# Fitting a helical minibinder to the loops of a phosphatase

A site built mostly from loops poses a mixed chemical problem: exposed backbone needs hydrogen-bond partners, while greasy side chains sit next to charged ones that are costly to take out of water. This one belongs to a tyrosine specific protein phosphatases domain-containing protein from Nitrospirota, and its partner is a 69-residue minibinder. All structures and binding outcomes here are computed, not measured.

Target sequence: MHLINRRLLVGNAQDATNPPPQVGAVLMVAEEQNITVPSRVHYAKVPMKEFGEPTIQALAEAVAWIESHVGENRVLVCCRAGMGRSVSVIIAYLCCVERMAYADSLKLVLTRRPGGMPLPRLEEVIQGVQLARRIR

Starting binder: NMTIEEFFRELRRLAERGGRRERERAVKRLREFLGFDEEDARDFFRFFKRHYREFRTPQAILREFFRRQ

Structure prediction before any mutation:
Amino acid sequence: MHLINRRLLVGNAQDATNPPPQVGAVLMVAEEQNITVPSRVHYAKVPMKEFGEPTIQALAEAVAWIESHVGENRVLVCCRAGMGRSVSVIIAYLCCVERMAYADSLKLVLTRRPGGMPLPRLEEVIQGVQLARRIR
Amino acid sequence: NMTIEEFFRELRRLAERGGRRERERAVKRLREFLGFDEEDARDFFRFFKRHYREFRTPQAILREFFRRQ
Repeated sequence: MHLINRRLLVGNAQDATNPPPQVGAVLMVAEEQNITVPSRVHYAKVPMKEFGEPTIQALAEAVAWIESHVGENRVLVCCRAGMGRSVSVIIAYLCCVERMAYADSLKLVLTRRPGGMPLPRLEEVIQGVQLARRIR
Repeated sequence: NMTIEEFFRELRRLAERGGRRERERAVKRLREFLGFDEEDARDFFRFFKRHYREFRTPQAILREFFRRQ
């Protein structure tokens, strides 16, 4: 489990089953992961494939969920290994909600989560999410 | 803070020495630095020992390991 900033953490599937007390919200973004979390945390699952380009719909849904919980909770974003899908979702959140440049978001996340491997074409998909958020 | 490249150089040194103590240290370091559970750390170190010469970057090695899972 790795701290990205004051409100966001990234973890693997095991981290989601036993989050620390200061974590009030957990987002699972791995389609193949079926876990039980403590009843005290807000929980959602936005299924994403482990490999390949993320969809605009999945990223937008994940970003919106984080945005709706991060004001009152520390949010833990998880996938299987905590390196691909969850890292990609956190980068998308930083770009879309905190309005960070992609390069700055990527650098921050990879510094805090060694071994992070963003999904293919993530920057281009994030641009699609940013456009969709402006239309809506 | 240690970079992913520095970590993988340490991992290579442990793989080249090849003893049981080096394996247990590598497993511990994989758990601490990359957040692997014990099973994945052991499987990854076994994979790493066989394949590390085939890849140019830590990311390429990690990507291939998870692709094979």

In the starting model, the binder's helix 2 and the following loop meet target N12, M83, R113 and P114, while helix 4 lies against target R80, A81, M83 and M117. Each variant makes substitutions in the current lead, initially this design, and is judged against it.

## Variant 1

With F to E at position 33 and R to M at position 63, the binder is predicted to grip the target far worse. In the lead, binder F33 in helix 2 rests on target P114, and binder R63 in helix 4 on target M117. The variant has no reliable pose. A carboxylate is plausibly a poor partner for the proline ring, but either substitution could be responsible.

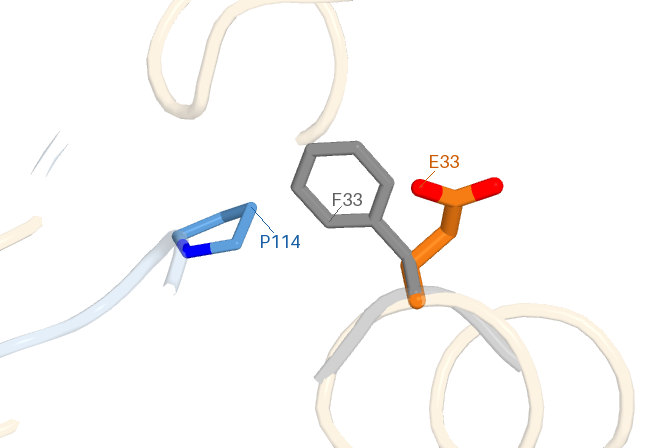
F to E at position 33 near target P114, overlaid on the lead's pose, with the old side chain gray, the new one orange and the target blue. Dashes in these pictures mark polar contacts in a single prediction; the text counts only contacts that most of the models share.

## Variant 2

Against the current lead, F to R at position 33 with R to M at position 67 lowers predicted affinity. The aromatic partner of target P114 is again removed, along with binder R67, which grazes target F51 from helix 4. The docking becomes uncertain, and the starting design stays.

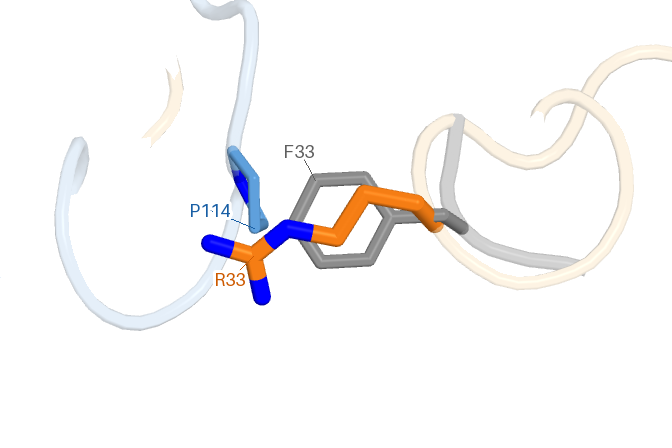
F to R at position 33, beside target P114.

## Variant 3

Given Q to R at position 59 and Q to W at position 69, modelled recognition improves greatly. Binder Q59, in helix 4, only brushes target M117; arginine lies against it and hydrogen-bonds to the backbone of target G116. The terminal W69 keeps glutamine's contact with target R80.

Elsewhere, binder E32 gains a backbone hydrogen bond to target H2, and target R80 trades packing with binder F66 for a salt bridge to binder D40. Arginine's reach is an attractive explanation, though neither substitution is isolated. Both enter the new lead.

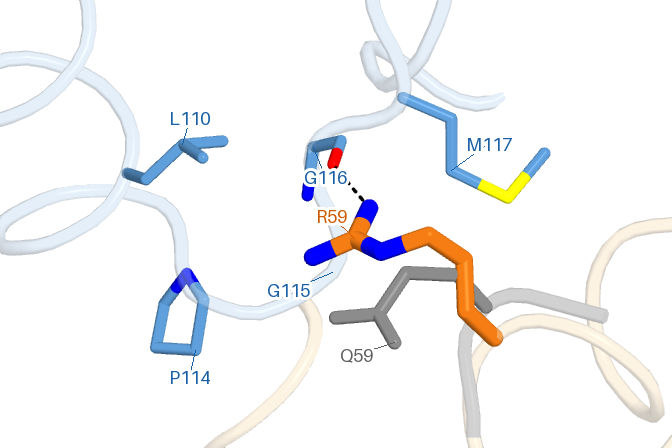
Q to R at position 59, with target L110, P114, G115, G116 and M117.

## Variant 4

For I to L at position 4 and F to L at position 33, the computed binding outlook is strongly negative. Binder I4, in helix 1, only skims target P114 and G115, so I suspect the loss of F33's flat ring against that proline. There is no dependable pose to confirm it.

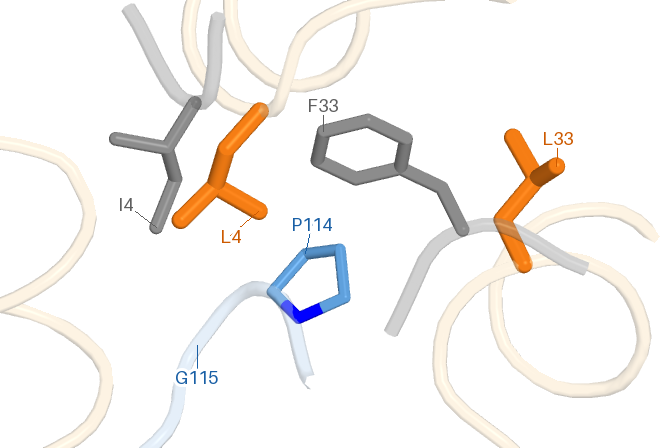
F to L at position 33 and I to L at position 4, with target P114 and G115.

## Variant 5

N to Q at position 1 with L to F at position 34 is predicted to make a much looser binder, with no settled placement. Binder N1 has no lasting target contact, whereas L34 in helix 2 lightly touches target H2, M83 and R113 through G115. A phenyl ring may crowd that enclosed spot.

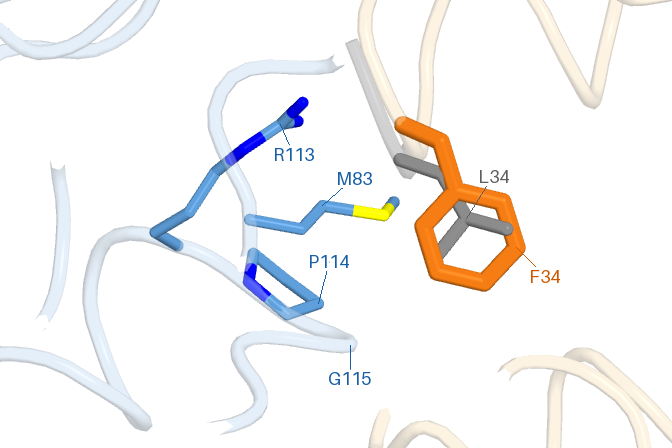
L to F at position 34, among target M83, R113, P114 and G115.

## Variant 6

G to T at position 35 with L to H at position 62 is expected to weaken binding severely. In the lead, the binder's loop residue G35 makes backbone hydrogen bonds to target N12 and R113, and L62 in helix 4 sits against target M117. The variant cannot be placed reliably. Threonine could distort the loop, and histidine could spoil a nonpolar contact.

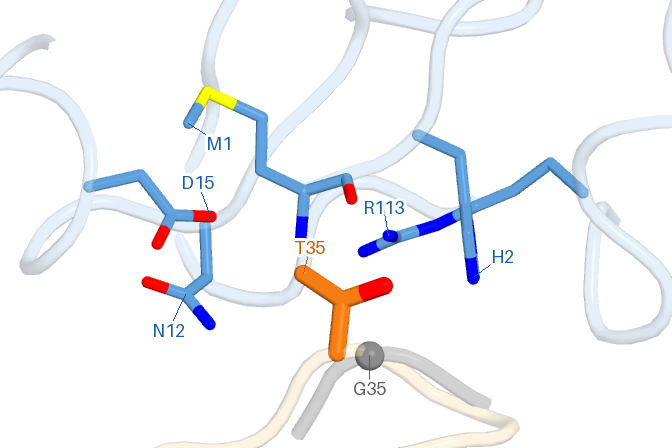
G to T at position 35, overlaid on the lead's pose, near target H2, N12 and R113.

## Variant 7

With G to Y at position 35 and F to M at position 66, the modelled grip is far worse. Binder F66, in helix 4, covers target F51, A81, M83 and M117 in the lead. Without a credible pose, this variant alone cannot distinguish altered packing there from disruption of G35's backbone bonds.

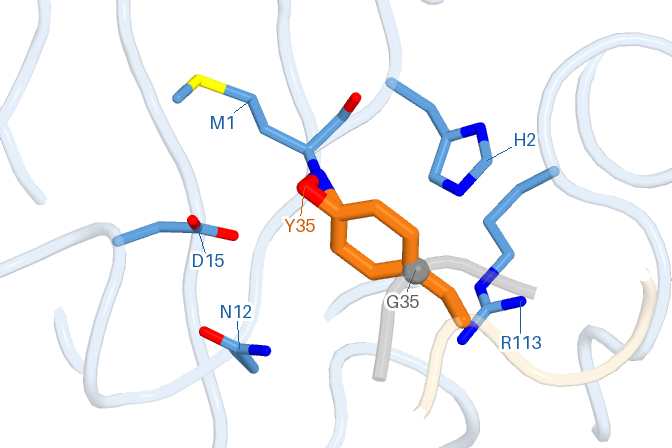
G to Y at position 35, near target M1, H2, N12, D15 and R113.

## Variant 8

Relative to the current lead, L to Y at position 62 sharply lowers predicted affinity. Leucine's contact with target M117 gives way to no convincing arrangement at all. Here the substitution stands alone, and I infer that a large, rigid phenol does not fit where leucine does.

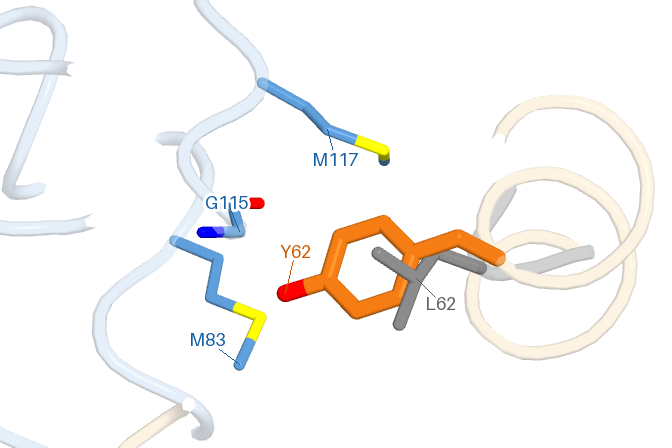
L to Y at position 62, overlaid on the lead's pose, with target M83, G115 and M117.

## Variant 9

If we change R to I at position 59 and F to A at position 66, predicted recognition deteriorates badly. Isoleucine's side chain cannot hydrogen-bond to target G116, and alanine offers little to the patch around target M83. Either loss could explain why no clear pose emerges.

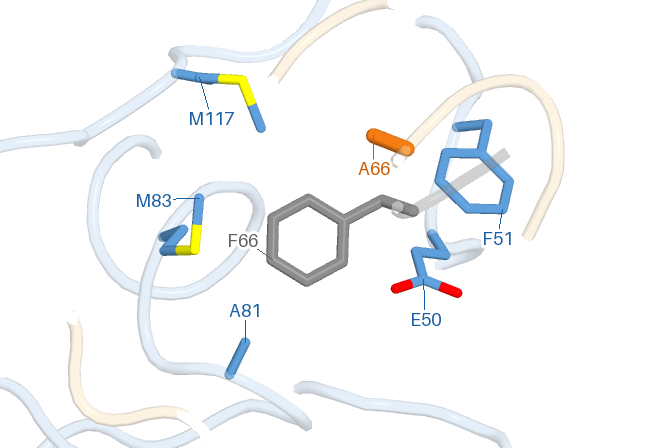
F to A at position 66, with target E50, F51, A81, M83 and M117.

## Variant 10

For E to S at position 32, the computed outlook is neutral. This helix 2 residue keeps its backbone hydrogen bond to target H2, which presumably does not depend on glutamate. Binder W69 gains a hydrogen bond to target E50 without evident benefit, and the lead is unchanged.

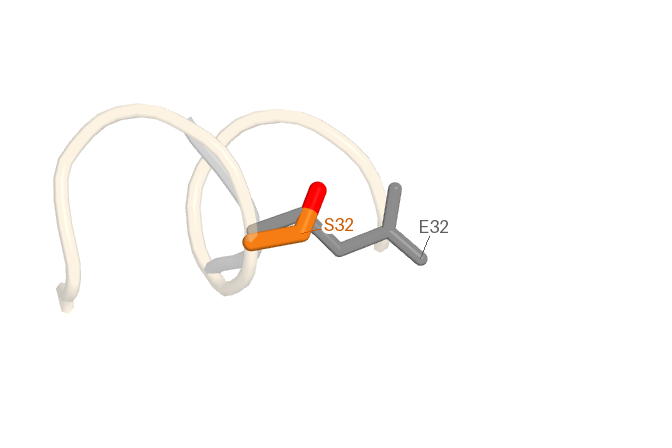
E to S at position 32, with no target residue near enough to draw.

## Variant 11

E to R at position 32 with L to F at position 62 gives a far looser binder in the prediction. The lead's contacts with target H2 and M117 can no longer be assigned. Since tyrosine alone is damaging at binder position 62, ring bulk is the likelier cause, even without a hydroxyl.

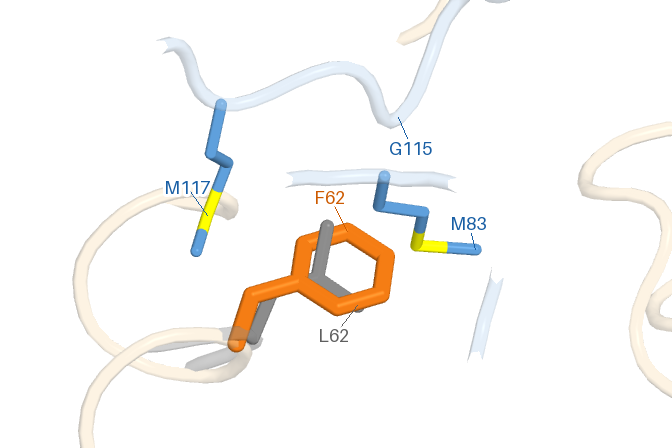
L to F at position 62, overlaid on the lead's pose, with target M83, G115 and M117.

## Variant 12

F to H at position 33 with R to V at position 63 is expected to weaken binding greatly, leaving the pose unresolved. Binder R63 hardly reaches target M117 in this lead. Histidine may be too polar to replace phenylalanine on target P114, although valine is also a poor helix former.

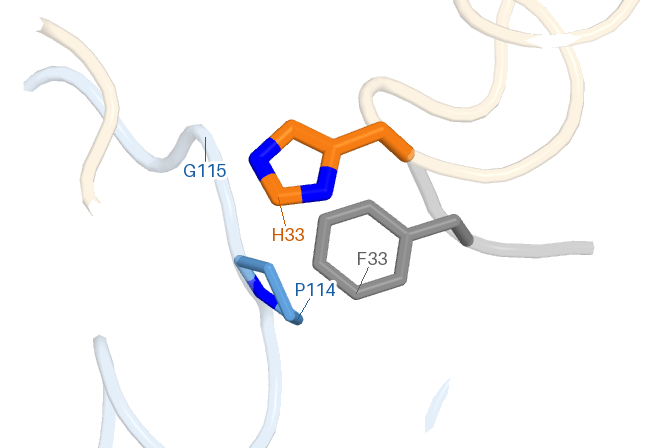
F to H at position 33, beside target P114 and G115.

## Variant 13

With F to M at position 66, the binder is predicted to grip far better, and it becomes the current lead. Methionine keeps target M83 and M117 but gives up target F51 and A81, so its flexible chain may simply nestle better against the two methionines.

Binder W69 also gains a hydrogen bond to target E50, though that brings no benefit in variant 10. This result also points to tyrosine at position 35 as the trouble in variant 7.

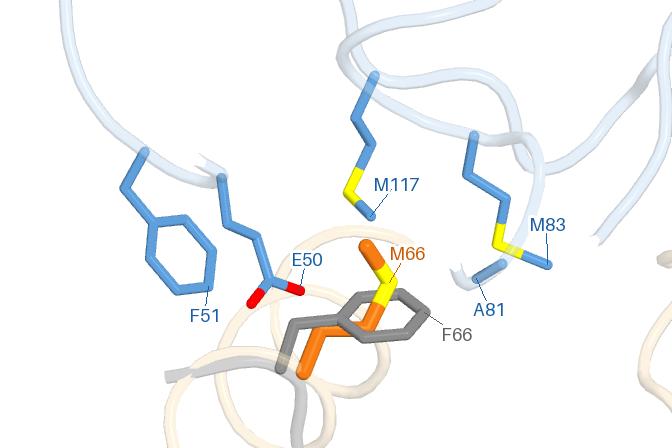
F to M at position 66, with target E50, F51, A81, M83 and M117.

## Variant 14

I to M at position 61 keeps predicted affinity at the current lead's level. Although this helix 4 position adjoins binder L62, neither side chain consistently touches the target, which probably explains the indifference. Isoleucine stays.

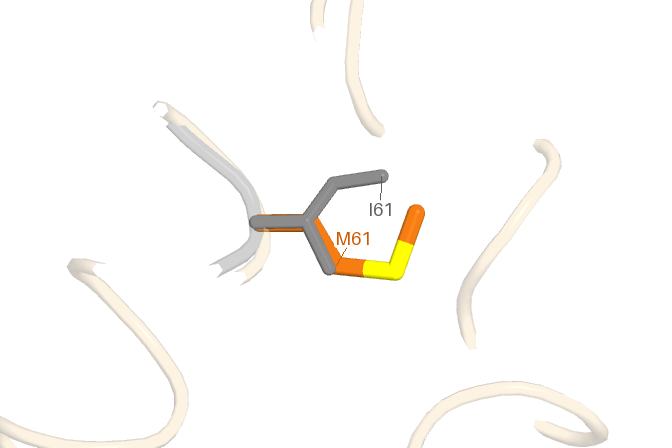
I to M at position 61, with no target residue close enough to show.

## Variant 15

On changing L to N at position 34 and F to L at position 36, modelled recognition falls steeply. Binder F36 leans on target M83 from the loop, with L34 just touching the same residue. No trustworthy pose remains, but together the substitutions plausibly strip nonpolar cover from that methionine.

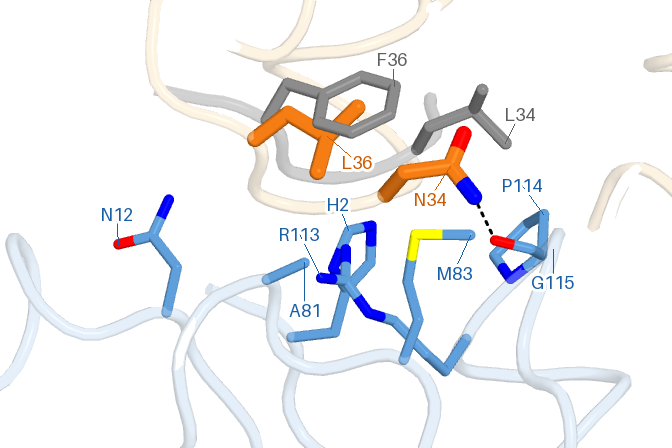
L to N at position 34 and F to L at position 36, near target N12, M83, R113 and P114.

## Variant 16

For E to K at position 32 and D to N at position 37, the predicted outlook is neutral. Binder K32 retains the backbone bond to target H2, and N37 in the loop rests on target Q14 as aspartate does. Neither contact appears to need a negative charge, and neither substitution is kept.

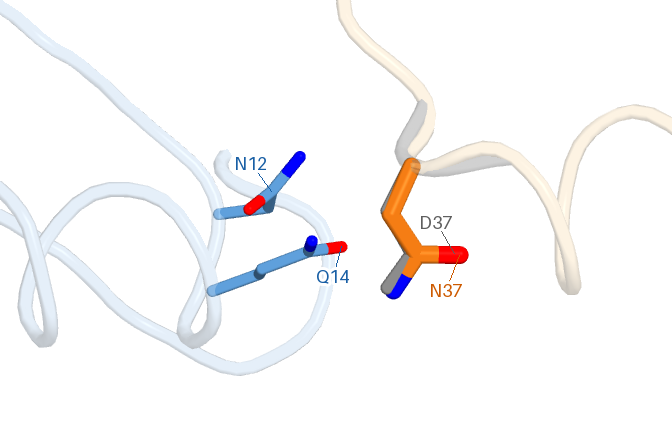
D to N at position 37, beside target N12 and Q14.

## Variant 17

R to D at position 59 is predicted to loosen binding drastically, and the docking is indeterminate. In the current lead, binder R59 hydrogen-bonds to the backbone of target P114 and G116. Aspartate is short, cannot donate those bonds and is probably repelled by the carbonyl oxygens.

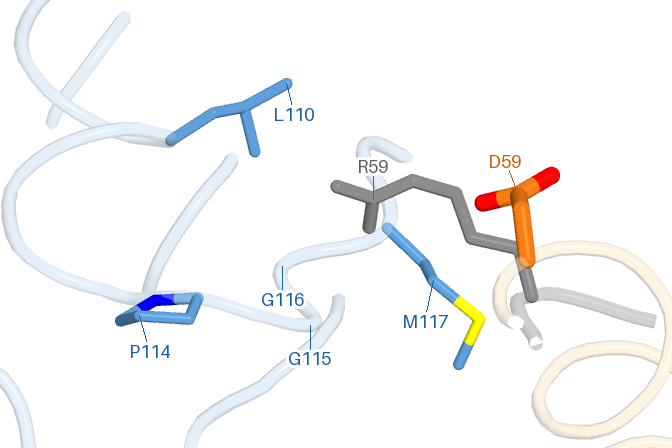
R to D at position 59, with target L110, P114, G115, G116 and M117.

## Variant 18

E to R at position 39 with W to Q at position 69 is expected to improve binding, and both are kept. Position 39, in helix 3, has no stable target contact before or after. The restored Q69 stays on target R80 but loses tryptophan's contacts with target E50 and A81.

Meanwhile, binder L62 gains packing on target M83 and G115, and binder M66 exchanges target M83 for A81. This reseating may help, but the contacts do not reveal which substitution drives it.

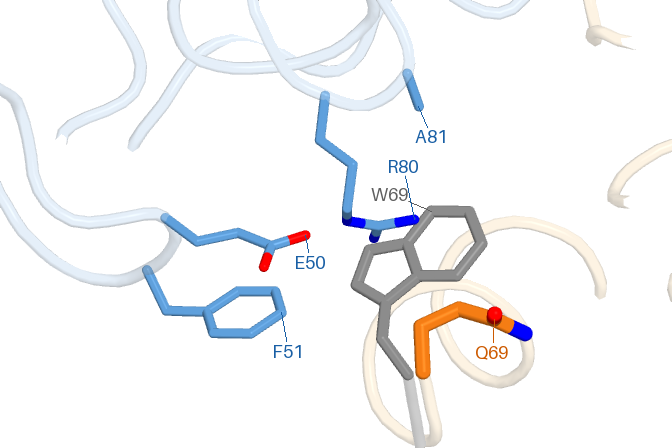
W to Q at position 69, with target E50, F51, R80 and A81.

## What this target wants

Variant 18 is the best design overall, with a confidently modelled interface and far better predicted binding than the start. It carries E to R at position 39, Q to R at position 59 and F to M at position 66.

Final binder: NMTIEEFFRELRRLAERGGRRERERAVKRLREFLGFDERDARDFFRFFKRHYREFRTPRAILREFMRRQ

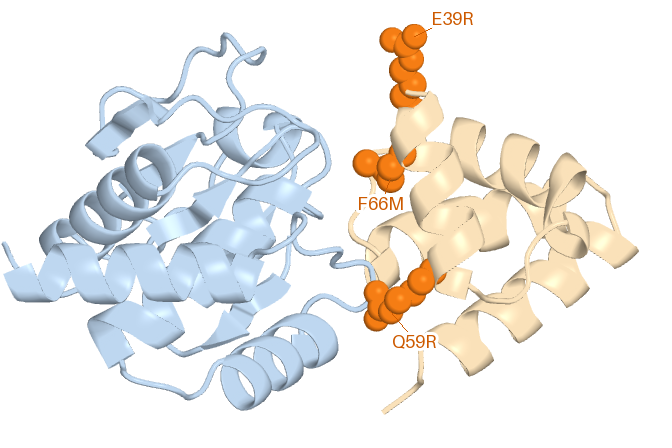
The final complex, with the target pale blue, the binder pale orange and side chains that differ from the start as orange spheres.

The predictions favor aliphatic side chains against target M83 and M117: leucine at binder position 62 and methionine at 66, in preference to aromatic rings. They also favor a long hydrogen-bond donor, arginine, at position 59 to reach the backbone of target P114 and G116, and strongly disfavor aspartate there. Single substitutions support each of these preferences.

On the weaker evidence of paired substitutions, they favor keeping binder F33 on target P114, nonpolar L34 and F36 near target M83, and glycine at position 35 for backbone bonding to target N12 and R113. Charge at position 33 and added bulk at 34 or 35 look best avoided. Binder positions 32, 37 and 61 tolerate the substitutions tried in neutral variants, and glutamine suffices at position 69 against target R80.